The starting design was a 120-residue nanobody directed against an EfeO-type cupredoxin-like domain-containing protein from the bacterial candidate phyla. Residues were numbered sequentially along each chain, not by an antibody scheme. All structures and changes in binding described here were computed, and none was measured at the bench.

Target sequence: MNNQEGTIIEISGFKYNPSQLTVKPGETITVINNDLVGHTLTNDSGLFDTGLISNKNKVTFTAPENPGEYPFHCTPHPFMKGALTVQ

Starting nanobody: EVQLVESGGGLVQAGGSLRLSCAASGFIFSYNSMYWYRQAPGKEREWVAAIIPNGETVYADSVKGRFTISRDNSKNTVYLQMNSLKPEDTAVYYCNVVILLPGGRFETYWGQGTQVTVSS

In silico complex, binder last:
Amino acid sequence: MNNQEGTIIEISGFKYNPSQLTVKPGETITVINNDLVGHTLTNDSGLFDTGLISNKNKVTFTAPENPGEYPFHCTPHPFMKGALTVQ
Amino acid sequence: EVQLVESGGGLVQAGGSLRLSCAASGFIFSYNSMYWYRQAPGKEREWVAAIIPNGETVYADSVKGRFTISRDNSKNTVYLQMNSLKPEDTAVYYCNVVILLPGGRFETYWGQGTQVTVSS
Repeated sequence: MNNQEGTIIEISGFKYNPSQLTVKPGETITVINNDLVGHTLTNDSGLFDTGLISNKNKVTFTAPENPGEYPFHCTPHPFMKGALTVQ
Repeated sequence: EVQLVESGGGLVQAGGSLRLSCAASGFIFSYNSMYWYRQAPGKEREWVAAIIPNGETVYADSVKGRFTISRDNSKNTVYLQMNSLKPEDTAVYYCNVVILLPGGRFETYWGQGTQVTVSS
């Protein structure tokens, strides 16, 4: 497999990078934590949740099938916010 | 058992300074990130600053360059130095810690808060 063609969200400085992104239904998204502190990527309505991602680790999740906007946050750090647009 | 006690709030004129303190107990202070939040009347509580165990600091855009978070591990105390205060900084300021538990769970603790009032 070449470099992945999927969508990557990197966490650093208590921020998601990018914090806003558009993906296709069912797309695989990789979340990489570059902070020393553990973080999650958790949908505000509970539809997806990476669980805790420790320093230097990564987790994947699958974008929802239904088009729409899916805001997310970090559970231990709820000031960290982003949104996933599925279309 | 976890306790966070804020102090140092008060009334100050715009342009002035205050230093808040938060005395912590009931957990291993040096292992944990510490946070300041604030809540103005009728508004949601908002994050202000964070300091992690390695000494790195992060700030909300609204306070960057004016506020400095610091810690003294020998005193189990986190500080917020607030300079160039503005009336919009008026709020109750809260100290916060999020403690990781086995299995990816978290416990979140708050102090009682200390009032900061900035007059114009």

The nanobody sat against a largely hydrophobic surface formed by target loops. Its CDR1 residue Tyr35 lay against the target's Phe14, His77 and Phe79 and hydrogen-bonded to His77, while framework Trp47 also met Phe79. In CDR2, Ile52 contacted target Phe14 and Val37, Asn54 contacted Leu36, and Val58 contacted Phe14. In CDR3, Val98 rested on target Pro76, Leu100 on Leu52, and Phe106 on Leu52, Thr75 and Pro76. Framework Lys64 lay near the like-charged Lys15 of the target. Each mutant was made from, and compared with, the parent sequence, meaning the best design up to that point.

The first mutant, Ser33Arg + Ile52Leu, was predicted to bind worse. Binder Ser33, in CDR1, had only grazed target Val37, while Ile52 had lain against Phe14 and Val37. A long, charged arginine may have been awkward beside this nonpolar patch, but the mutant could not be placed reliably and neither swap was tested separately in this parent.

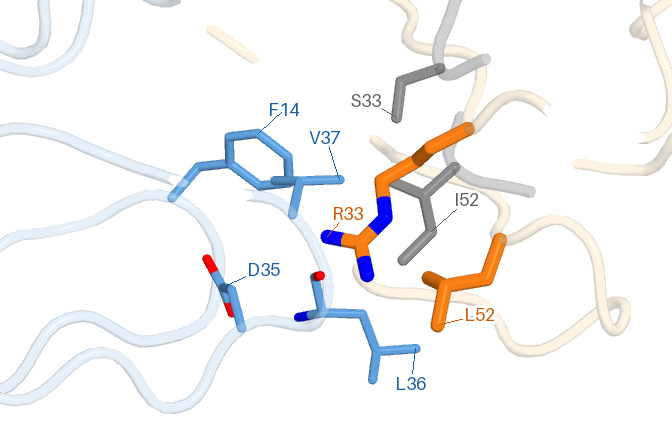
Ile52Leu and Ser33Arg near target Phe14, Asp35, Leu36 and Val37, with old side chains in gray, new ones in orange and target residues in blue. Here and below, any dashes link polar atoms that lie close in one sampled model; the text goes by what most predictions agree on, which may be fewer bonds.

Predicted binding was also weaker with Ile52Met + Val98Pro. Methionine put a flexible chain where the branched isoleucine had met target Phe14 and Val37. Proline replaced the contact residue for target Pro76 and, having no backbone NH, might have disturbed the base of CDR3. No dependable model of the complex emerged to separate these possibilities.

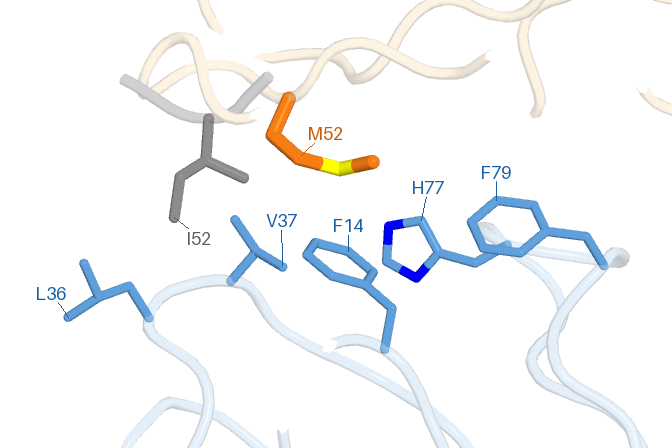
Ile52Met with target Phe14, Leu36, Val37, His77 and Phe79.

Tyr35Phe + Phe106Tyr was expected to hurt binding. The pair removed the hydroxyl from the binder residue that had hydrogen-bonded to target His77, and added one to the ring lying on target Leu52, Thr75 and Pro76. Either change could have mattered, as the mutant's position on the target was uncertain.

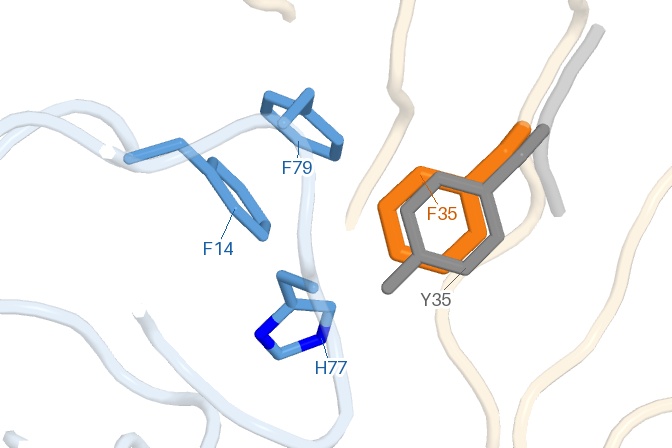
Tyr35Phe beside target Phe14, His77 and Phe79.

With Ser33Phe + Phe106Met, the nanobody was predicted to bind worse. A bulky ring replaced the small serine near target Val37, and a flexible chain replaced the CDR3 ring on target Leu52, Thr75 and Pro76. Crowding at the former site or lost surface at the latter was plausible, but there was no trustworthy structure to check.

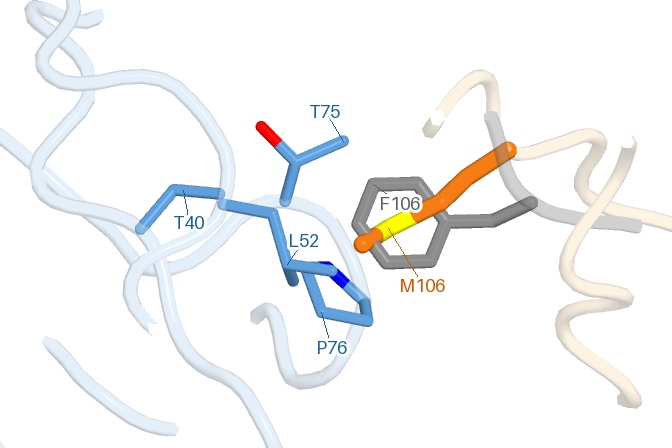
Phe106Met with target Thr40, Leu52, Thr75 and Pro76.

Val58Leu + Val98Leu gave weaker predicted binding. The binder's two valines had contacted target Phe14 and Pro76, respectively. Leucine preserved their hydrophobic character but is longer and branches farther from the backbone, so shape may have been the difficulty. The new contacts could not be established.

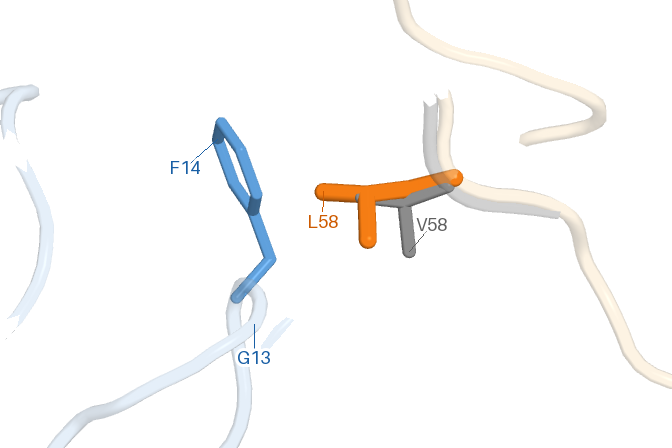
Val58Leu, laid onto the earlier design's pose, near target Gly13 and Phe14.

Ser33Ile + Val58Phe was likewise expected to hurt. Both swaps added hydrophobic bulk, one beside target Val37 and the other against target Phe14. The binding mode was left unresolved, and the result suggested only that extra nonpolar surface was not sufficient in itself.

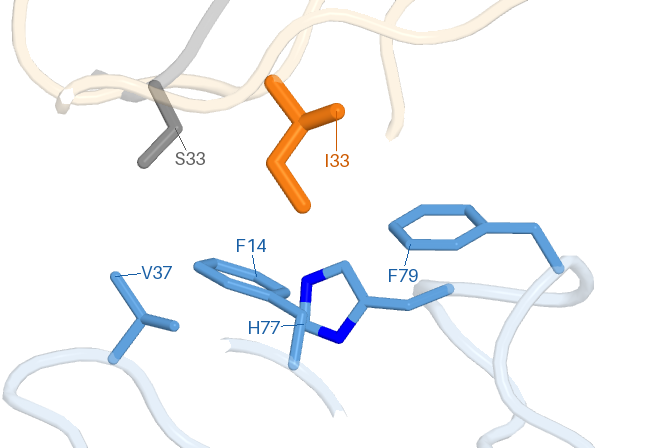
Ser33Ile among target Phe14, Val37, His77 and Phe79.

The single swap Phe106Gln weakened predicted binding. A polar amide took the place of the ring that had covered target Leu52, Thr75 and Pro76. Although no reliable complex was obtained, glutamine would be a poor chemical match for the leucine and proline there.

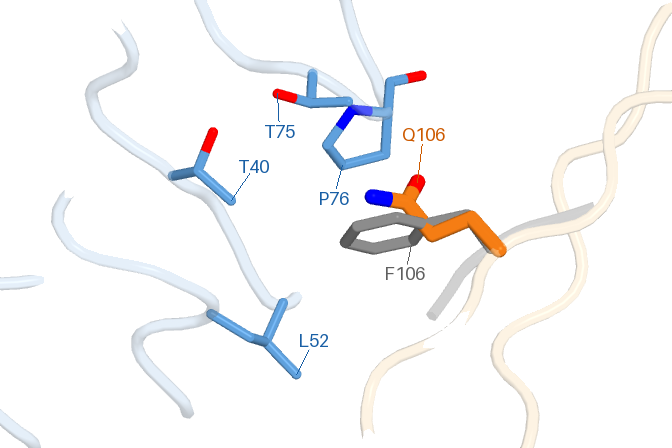
Phe106Gln, laid onto the earlier design's pose, with target Thr40, Leu52, Thr75 and Pro76.

Phe106Leu was also predicted to bind worse, and it too lacked a well-defined placement. Since leucine is hydrophobic, polarity could not account for both single swaps at this position. The target patch around Thr75 and Pro76 seemed to favor the broad, flat face of an aromatic ring.

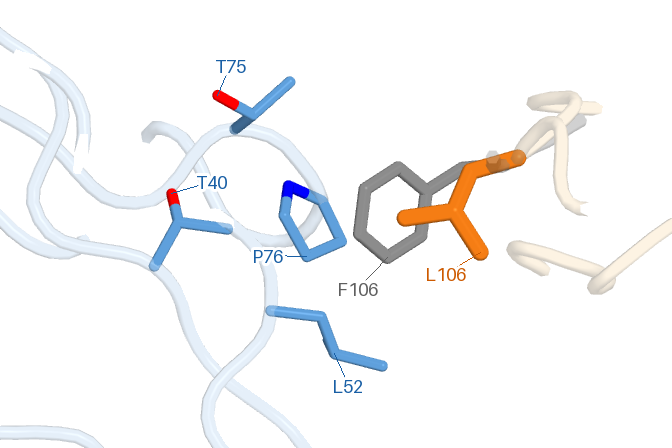
Phe106Leu, laid onto the earlier design's pose, facing target Thr40, Leu52, Thr75 and Pro76.

For Ile52Met + Asn54Arg, predicted binding was weaker. These CDR2 positions had contacted target Phe14, Val37 and Leu36, none of which offered a complementary charge to arginine. The new arrangement was uncertain, and because methionine at binder position 52 had appeared only in double mutants, its own effect remained unknown.

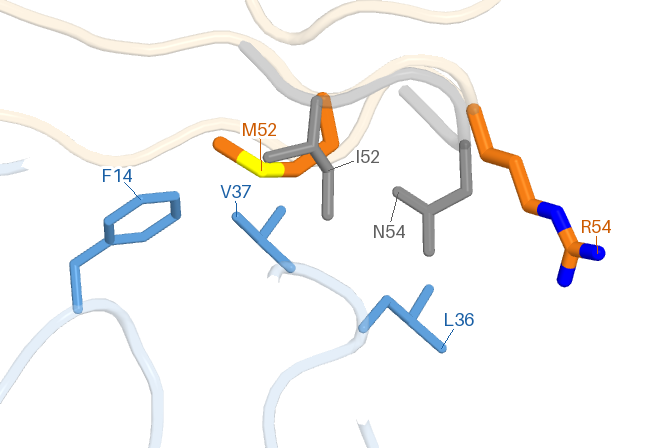
Ile52Met and Asn54Arg, laid onto the earlier design's pose, near target Phe14, Leu36 and Val37.

Ile52Tyr + Phe106Trp was predicted to bind far better and became the parent sequence. Where isoleucine had met target Phe14 and Val37, the tyrosine lay against Phe14, Asp35 and Leu36 and hydrogen-bonded to Asp35. The tryptophan kept the contacts with target Leu52, Thr75 and Pro76 and extended to Thr40. The larger rings probably covered the target more fully, with the tyrosine adding a polar anchor, although the gain could not be divided between them.

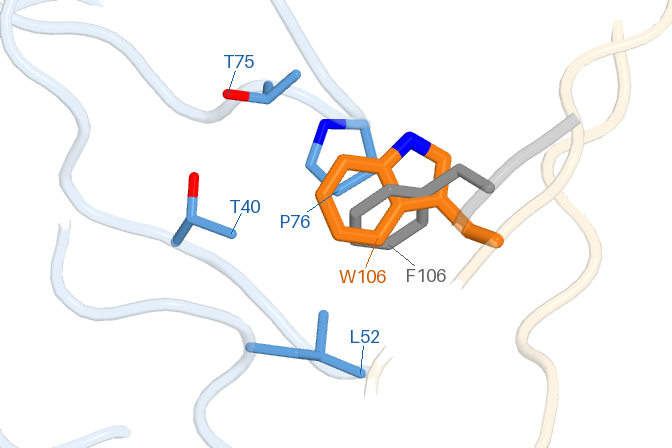
Phe106Trp with target Thr40, Leu52, Thr75 and Pro76.

In this new parent, Tyr35Ile + Val58Tyr made predicted binding much weaker. Binder Tyr35 had contacted target Phe14 and His77 and hydrogen-bonded to the histidine, whereas isoleucine only brushed His77. At binder position 58, light contact with target Gly13 and Phe14 gave way to a tyrosine resting on Gly13. Both positions thus lost touch with Phe14, which may have contributed to the decline.

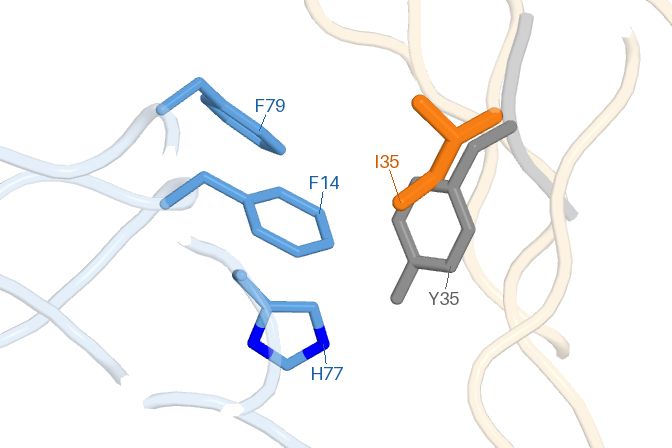
Tyr35Ile near target Phe14, His77 and Phe79.

Gly104Ile was expected to hurt binding. This CDR3 glycine had scarcely reached target Leu52, and isoleucine made fuller contact with it, so the contacts did not explain the result. One possibility was that the loop needed a backbone conformation accessible to glycine but unfavorable for a branched residue.

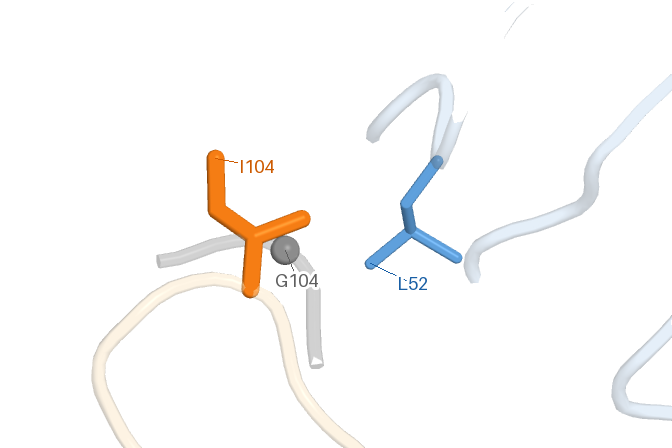
Gly104Ile beside target Leu52.

Tyr52His was predicted to bind far worse, and its complex could not be modelled with confidence. Histidine is aromatic and can form hydrogen bonds, but it is shorter and more polar than tyrosine. It was probably unable to cover target Phe14 and Leu36 while also reaching Asp35.

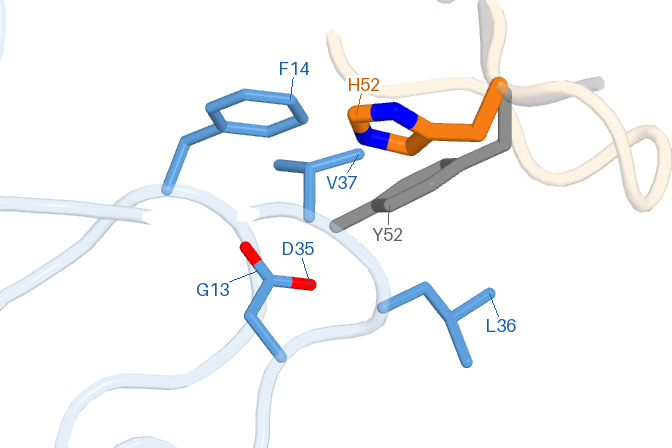
Tyr52His, laid onto the earlier design's pose, with target Gly13, Phe14, Asp35, Leu36 and Val37.

Predicted binding was much stronger with Leu100Tyr, which was carried forward. The CDR3 leucine had contacted only target Leu52. Tyrosine retained that contact, spread onto Val37 and Gly38, and formed hydrogen bonds to the Gly38 backbone and to His77. The site appeared to suit a side chain that could cover nonpolar surface and also satisfy nearby polar groups.

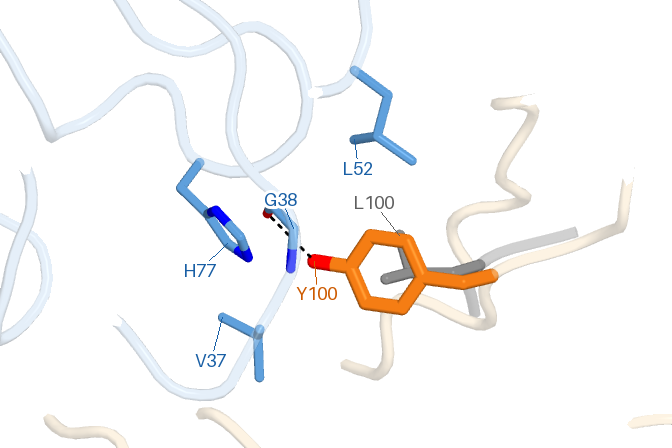
Leu100Tyr among target Val37, Gly38, Leu52 and His77.

Ser33Asp + Tyr100Phe was expected to hurt greatly and yielded no credible binding mode. Phenylalanine lacked the hydroxyl with which binder Tyr100 had bonded to target Gly38 and His77, and aspartate introduced a charge beside the nonpolar target Val37. The outcome was consistent with a role for that hydroxyl, but the aspartate could equally have been responsible.

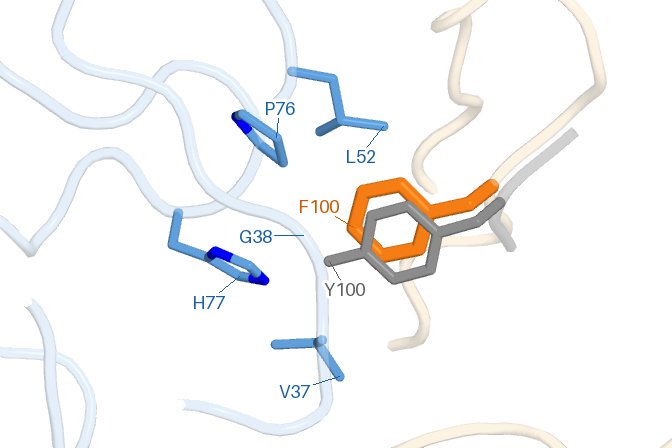
Tyr100Phe with target Val37, Gly38, Leu52, Pro76 and His77.

On its own, Tyr52Leu led to much weaker predicted binding. The binder's leucine still contacted target Phe14 and Leu36, but both the contact and the hydrogen bond with Asp35 disappeared. Together with the histidine mutant, this suggested that tyrosine's value lay in combining a hydrophobic ring with a hydroxyl at the right distance.

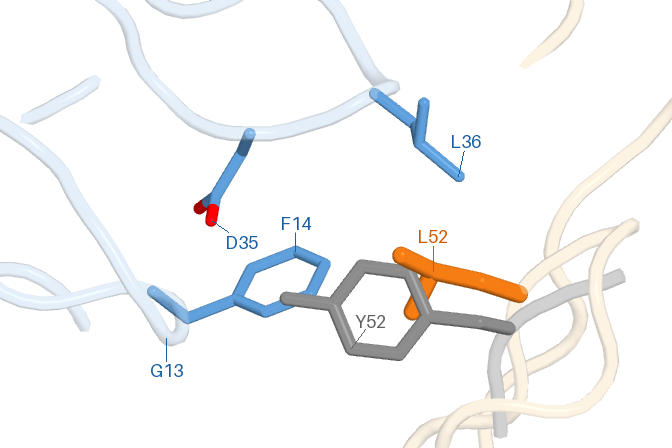
Tyr52Leu near target Gly13, Phe14, Asp35 and Leu36.

Ser33Ala + Tyr35Leu was predicted to bind better, and both swaps entered the parent sequence. Alanine, like serine, only grazed target Val37. Leucine gave up the tyrosine's contacts with target Phe14 and His77, including the hydrogen bond, and settled against Phe79. Elsewhere, binder Val58 gained contact with target Gly13, Tyr100 lost its bond to target His77, and Lys64 came close to target Lys15. These contacts did not readily explain the gain, and neither swap could be credited alone. They did indicate that hydrogen bonding to His77 was dispensable in this setting.

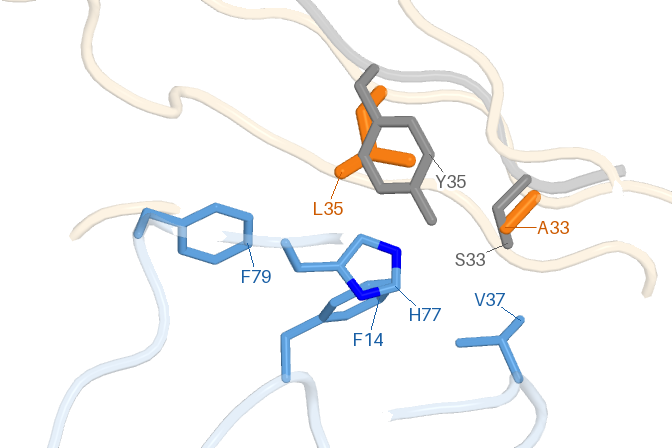
Tyr35Leu and Ser33Ala with target Phe14, Val37, His77 and Phe79.

The reversion Tyr100Leu weakened predicted binding. Leucine kept only the contact with target Leu52, losing Val37, Gly38 and the backbone hydrogen bond. Binder Lys64 also moved away from target Lys15, but any relief of repulsion was evidently insufficient. Tyrosine was therefore preferred here even when it made no bond to target His77.

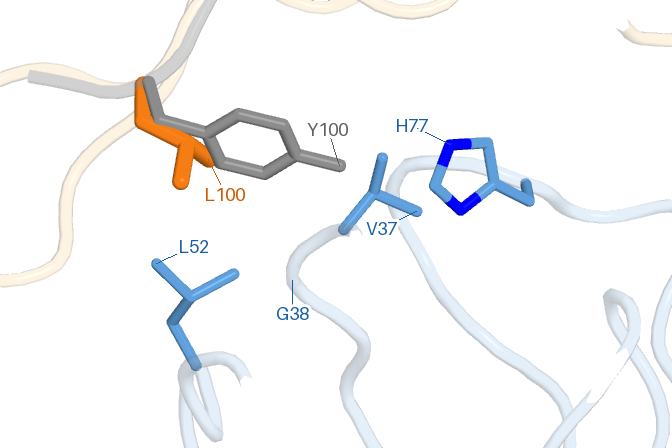
Tyr100Leu beside target Val37, Gly38, Leu52 and His77.

Tyr52Arg was predicted to bind far worse. The tyrosine had contacted target Phe14, Asp35, Leu36 and Val37. Arginine might have paired with Asp35, but the nanobody shifted, and the new side chain instead hydrogen-bonded to the backbone of target Gly13 and Phe14 and lay against Phe14, Lys15 and Phe79. Binder Tyr31 gained contact with target Leu36, and Ala33 with Phe14 and Phe79. Meanwhile, binder Tyr37, Ala50 and Val58 lost their contacts with target Phe79, Phe14 and Gly13, respectively. The new interactions apparently did not make up for the original fit.

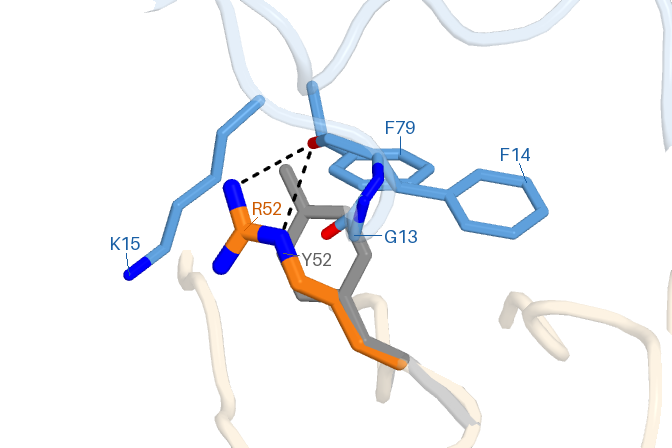
Tyr52Arg, with the old binder laid onto the new pose, near target Gly13, Phe14, Lys15 and Phe79.

The best design overall was the starting nanobody with Ser33Ala + Tyr35Leu + Ile52Tyr + Leu100Tyr + Phe106Trp. It was predicted to bind far better than the start, and its interface was modelled with confidence.

Final nanobody: EVQLVESGGGLVQAGGSLRLSCAASGFIFSYNAMLWYRQAPGKEREWVAAIYPNGETVYADSVKGRFTISRDNSKNTVYLQMNSLKPEDTAVYYCNVVIYLPGGRWETYWGQGTQVTVSS

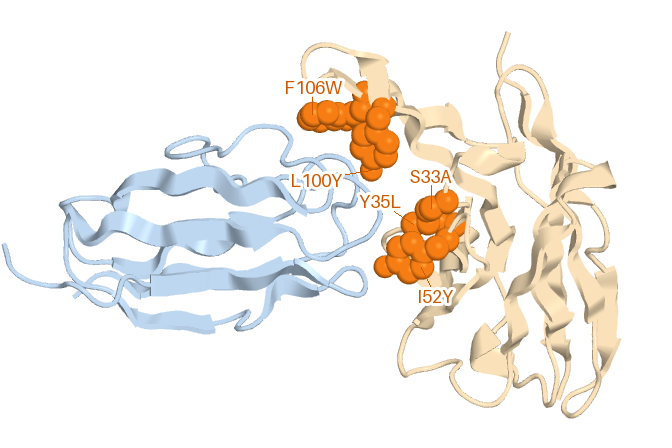
The whole final complex, with the target in pale blue, the binder in pale orange and side chains that differ from the start as orange spheres.

Taken together, the predictions favored aromatic side chains at three binder positions. Tyrosine at 52 covered target Phe14, Leu36 and Val37 while hydrogen-bonding to Asp35. Tyrosine at 100 spanned target Val37, Gly38 and Leu52 and bonded to the Gly38 backbone. Position 106 favored a broad ring over target Leu52, Thr75 and Pro76, with tryptophan also reaching Thr40, although that swap was never isolated. Supporting contacts were hydrophobic: binder Leu35, Tyr37 and Trp47 met target Phe79, Ala50 and Val58 met Phe14, and Val98 met Pro76.

The predictions argued against histidine, leucine or arginine in place of binder Tyr52, leucine at 100, glutamine or leucine at 106, and isoleucine in place of Gly104. Less firmly, since the evidence came from double mutants, they favored keeping position 33 small and uncharged and retaining the valines at 58 and 98. Added bulk or extra contact was no guarantee of stronger predicted binding. What this target appeared to reward was close coverage of its nonpolar loops by rings whose hydroxyls could reach Asp35 and the Gly38 backbone.